Designing a minibinder against a KTSC domain

How does a small protein grip a surface that offers so little hydrophobic material? Our target is a KTSC domain-containing protein from Enterobacterales, and the site consists mostly of glycines, small polar side chains and long, positively charged ones. A binder must make do with exposed backbone, threonine methyl groups and flexible charges, competing with water as it does so.

The target sequence: MERYKNLGGTSGVVCYEIAGDAITVEFQDGSAYLYNSMKPGLRAVQQMQQLASTGRGLNSFINTRVRKNYARKLR

Our starting design, a helical minibinder of 79 residues: NNLNEEAEKERSPEEVIEIAKRLVIIARKVVKKKGLPDTDETIAEIFLDLLGNKYKKIVDKYTEITLKMIFFIAKREVD

Co-folded model of the target and the binder:
Amino acid sequence: MERYKNLGGTSGVVCYEIAGDAITVEFQDGSAYLYNSMKPGLRAVQQMQQLASTGRGLNSFINTRVRKNYARKLR
Amino acid sequence: NNLNEEAEKERSPEEVIEIAKRLVIIARKVVKKKGLPDTDETIAEIFLDLLGNKYKKIVDKYTEITLKMIFFIAKREVD
């Protein structure tokens, strides 16, 4: 996984993995979720991949737009 | 999303606005300290990070539109 830059220093996201049309996100509590073209959908995943690479806005996007619409909880 | 369920409790609208005002103040300080753009969009982004980390029940209770409205009400009262 790649370390999330956390440019604001306030995000609960720790790291992520981009793989094709998917992203895996790990949070400070050790939980991790898979997001893909099925859930939440390709447009949302592409936005998440961009925010992850930028290093800010990913957690707020998840909390307000994606919410619980992940494909699978991994941990 | 990742918050401890035991920390969640029901809050009145007045309590939510007071929490939001404190988080707006913190978000502005973060934006300044980190050299981020001093815009409502950036401040709201940091505000929502803080709210989602500590007050997940508030985030889960309200729509995106309402969360943005709470932010702007709180921001206006801080100003």

All structures and binding changes here are computed predictions, with nothing measured in a laboratory. Each variant is made from the best design so far, which we call the parent.

1. We begin with K34F, in the binder's first helix, where the lysine rests against target G8. The modelled interface deteriorates sharply, and no reliable pose emerges. Perhaps a rigid ring cannot settle against this glycine-rich loop as a flexible chain can.

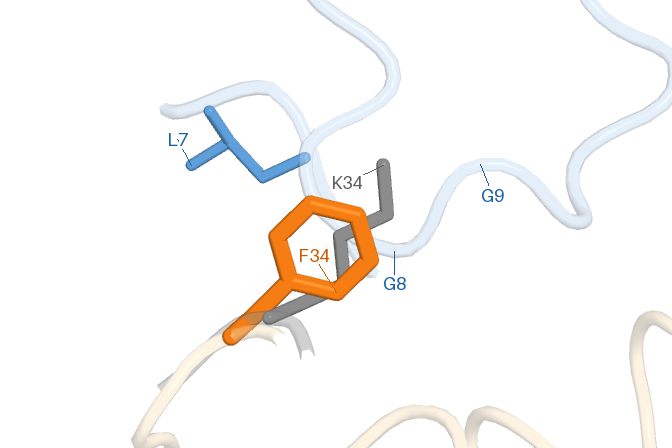
K34F overlaid on the parent's pose near target L7, G8 and G9, with the old side chain gray, the new one orange and target residues blue. Throughout, dashed lines are the polar contacts of just the one model drawn; the discussion ignores those that don't recur across predictions.

2. E64D shortens a glutamate in the binder's fourth helix that lies against target T64 and R65, forming a salt bridge with the arginine. This variant ranks far lower and cannot be placed with confidence. Since aspartate keeps the charge, the likely problem is reach.

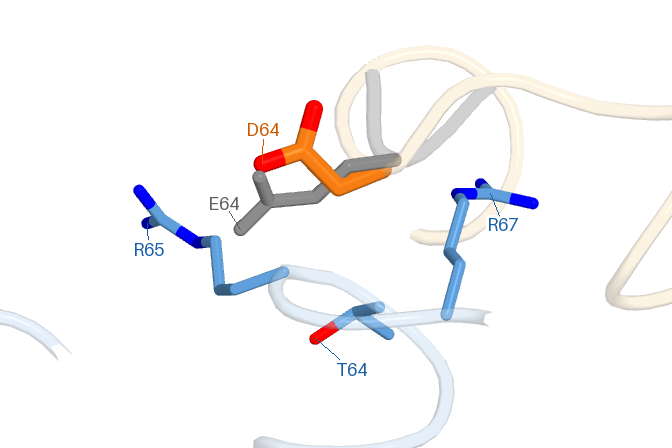
E64D beside target T64, R65 and R67.

3. In the second helix, L50Q replaces a leucine that contacts target T10. The modelled interface deteriorates badly, leaving the pose uncertain. A polar amide is probably a poor partner for the threonine's methyl group.

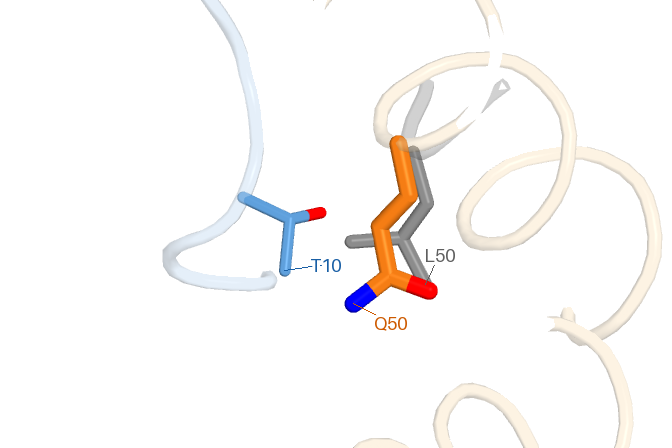
L50Q beside target T10.

4. N2G edits a loop residue near the binder's N-terminus that has no consistent contact with the target. The ranking is essentially unchanged, and we keep the parent. Glycine finds no lasting partner either, as we might expect away from the interface.

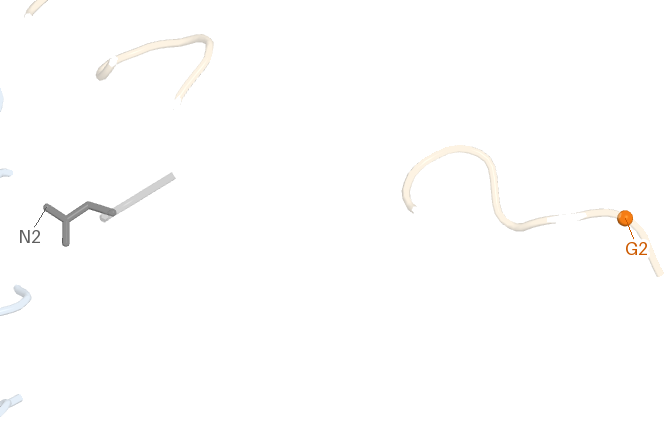
N2G, with the parent overlaid on the new pose and no target residue near enough to draw.

5. E64Q returns to the glutamate that touches target T64 and pairs with R65, this time keeping its length and removing its charge. The variant ranks lower, with no dependable pose. Taken with the larger loss for aspartate, this suggests that both reach and charge matter.

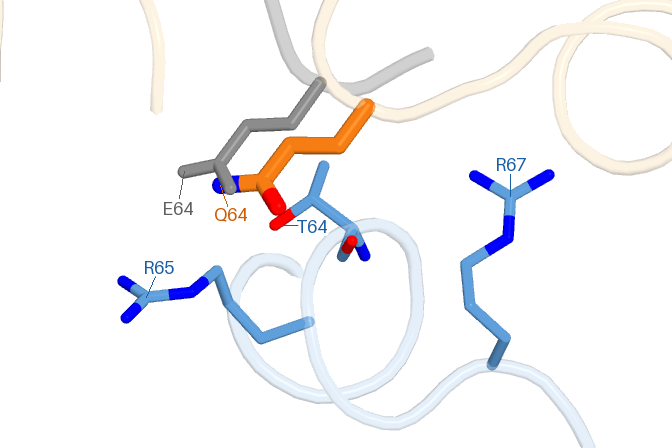
E64Q beside target T64, R65 and R67.

6. L48E puts an acid in the second helix, where leucine lies across target S60 and T64. The modelled interface holds about level, so the parent stays. Glutamate keeps those contacts and hydrogen-bonds to S60, while binder D49 gains a hydrogen bond to target N59. The new bonds may only repay the cost of taking a charge out of water.

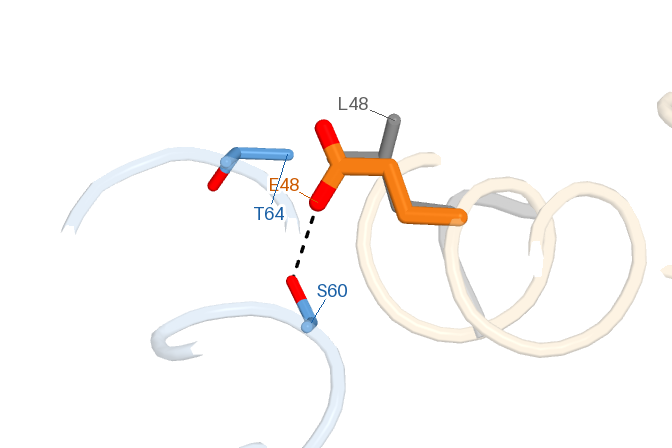
L48E beside target S60 and T64.

7. Now consider L36Y, at a binder loop leucine that only grazes target G8 and R56. The variant ranks lower, and its placement is unclear. Such faint original contacts do not explain the loss.

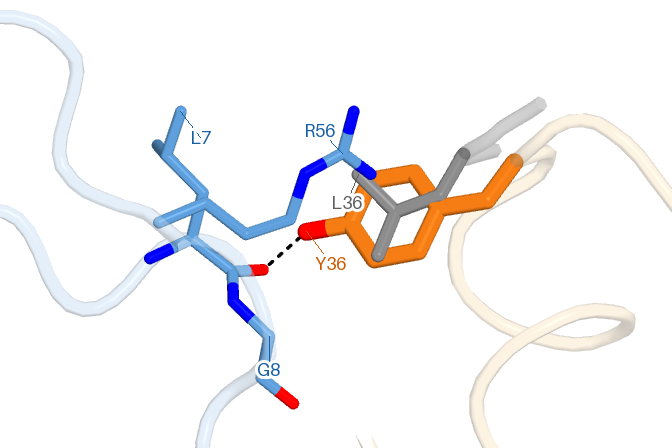
L36Y beside target L7, G8 and R56.

8. L48F gives us an aromatic ring in place of the leucine over target S60 and T64. The modelled interface improves greatly, and this becomes the parent. F48 covers the same residues, and its backbone now hydrogen-bonds to target N63. The broad ring plausibly seats the binder against this helix better than leucine or glutamate does.

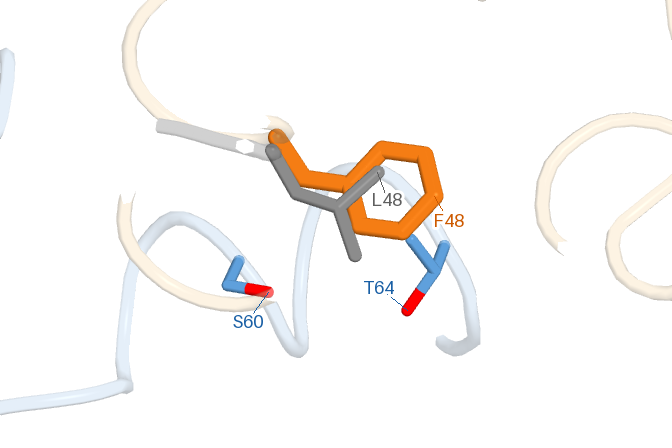
L48F beside target S60 and T64.

9. L67K brings a positive charge to the fourth helix, where leucine just brushes target N63 and R67. Against the new parent it ranks far lower, and no trustworthy pose is found. Repulsion from R67 is one possible cause; disturbed packing within the binder is another.

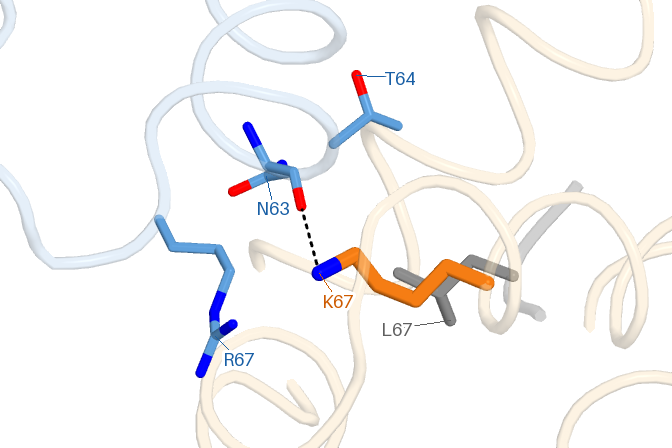
L67K beside target N63, T64 and R67.

10. E45R reverses a charge in the second helix, where glutamate sits against target R56 and G57 and forms a salt bridge with R56. The modelled interface deteriorates severely. We have no reliable pose to inspect, but setting arginine opposite arginine probably turns attraction into repulsion.

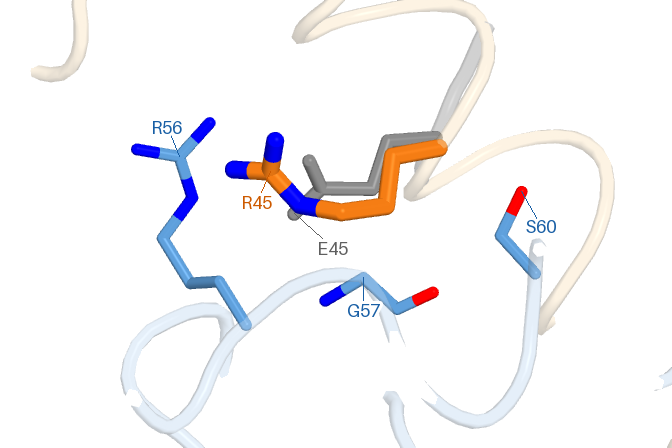
E45R overlaid on the parent's pose near target R56, G57 and S60.

11. K68Y replaces a fourth-helix lysine that lies close to the positive charge of target R65. The variant ranks higher, and we carry it forward with L48F. Tyrosine settles against target T64. Relief of repulsion and added packing could both contribute, and this edit cannot separate them.

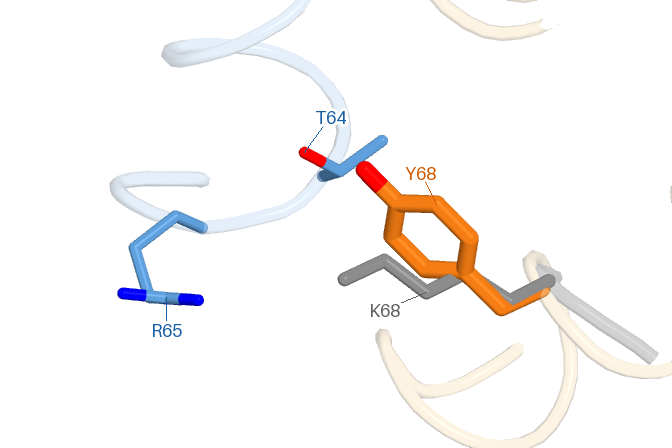
K68Y beside target T64 and R65.

12. With K34Q, the lysine against target G8 becomes a neutral amide. The modelled interface deteriorates. Yet glutamine still touches G8, and binder E45 gains a hydrogen bond to the backbone of target G57, so the contacts do not account for the result. As phenylalanine also loses here, lysine's length or charge may matter.

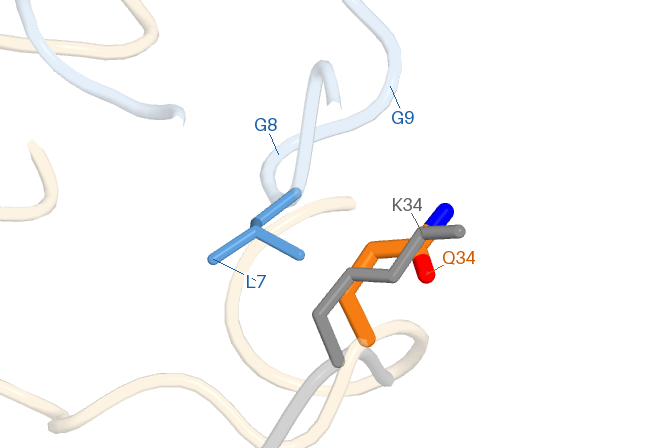
K34Q beside target L7, G8 and G9.

13. L50I swaps the leucine touching target T10 for its isomer. The ranking hardly moves, and the parent keeps leucine. Isoleucine maintains the T10 contact. Recalling glutamine at this position, we can infer that hydrophobic character counts for more than exact branching.

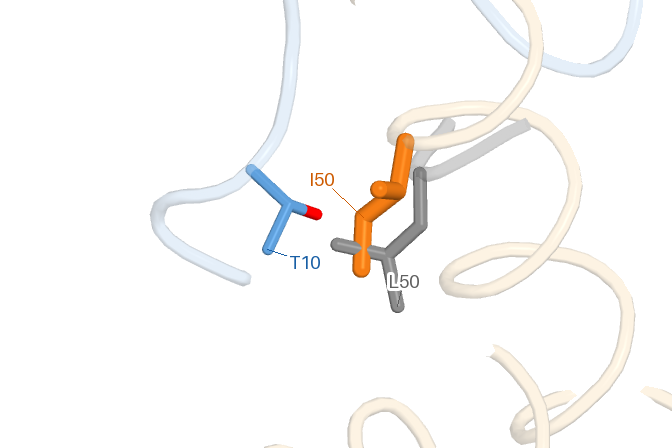
L50I beside target T10.

14. V59L enlarges a third-helix valine that contacts target N63 and hydrogen-bonds through its backbone to target R67. The modelled interface improves, giving us a new parent. Leucine keeps the same partners, while binder E45 recovers the hydrogen bond to the target G57 backbone seen in the starting design. A longer side chain may fill the space better and subtly adjust how the binder sits.

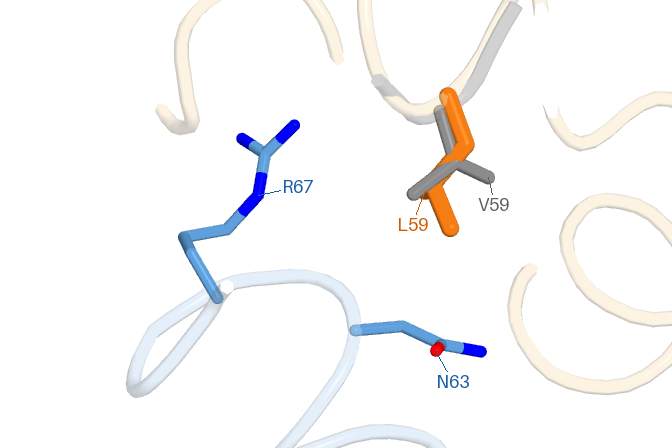
V59L beside target N63 and R67.

15. I46Q puts an amide in the second helix, where isoleucine presses against target T10. This variant ranks far lower. Glutamine hydrogen-bonds to T10 in place of the packing contact, and binder E45 loses its bond to the target G57 backbone. The new hydrogen bond apparently cannot make up for the lost hydrophobic cover.

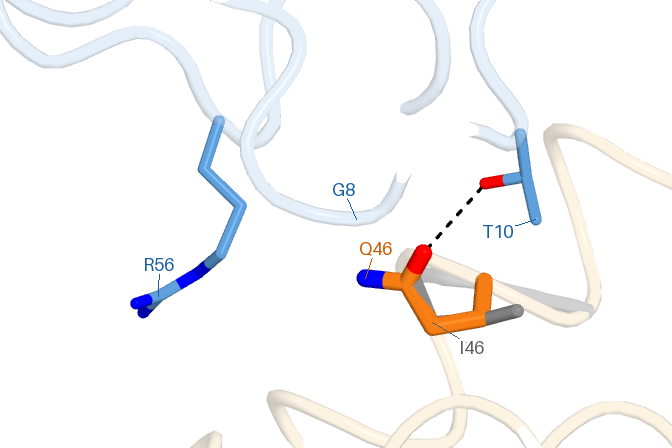
I46Q beside target G8, T10 and R56.

16. L59N edits the leucine that rests on target N63 and bonds through its backbone to target R67. The modelled interface deteriorates steeply, with no convincing pose. Asparagine has the same backbone to offer, so the likely loss is the nonpolar surface that valine and leucine both supply.

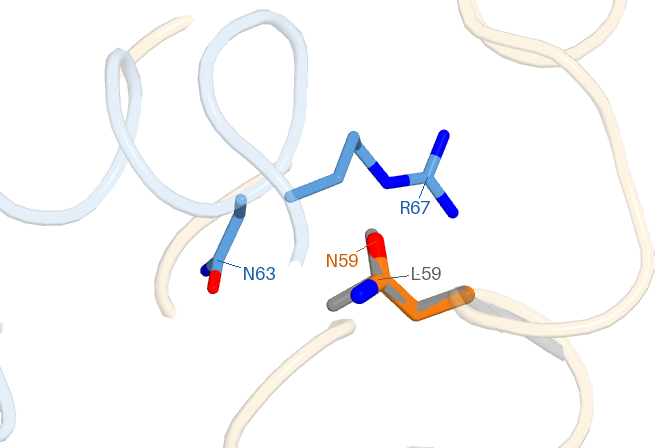
L59N overlaid on the parent's pose near target N63 and R67.

The best design is therefore variant 14, carrying L48F+K68Y+V59L. It ranks far higher than the starting design, and its interface is predicted with confidence.

Its sequence: NNLNEEAEKERSPEEVIEIAKRLVIIARKVVKKKGLPDTDETIAEIFFDLLGNKYKKILDKYTEITLYMIFFIAKREVD

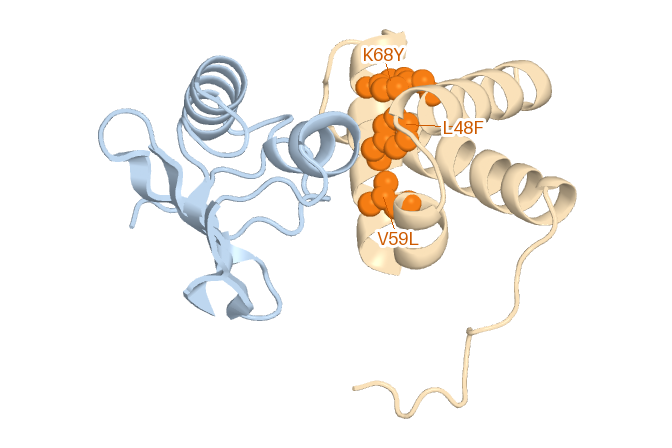
The final complex, with the target pale blue, the binder pale orange and side chains that differ from the start shown as orange spheres.

So what does this target want from a binder? Polar as the site is, the predictions favor hydrophobic cover for its small side chains. Around target T10, that means isoleucine at binder position 46 and leucine or isoleucine at 50. Along the target helix, it means binder F48 over S60 and T64, binder Y68 against T64, and binder L59 against N63.

The predictions also favor glutamates at binder positions 45 and 64, reaching target R56 and R65, and lysine at 34 beside target G8. In the final model, binder D49 and N53 hydrogen-bond to the target loop around T10, and binder D60 pairs with target K68, although no variant tests these positions.

For predicted binding, avoid positive charges facing the target's arginines, a shortened or neutralized acid at binder position 64, and amides at 46, 50 or 59. Aromatic rings need the appropriate setting, since those tried at binder positions 34 and 36 rank lower. And an added hydrogen bond, as L48E and I46Q show, is no guarantee of a better modelled interface.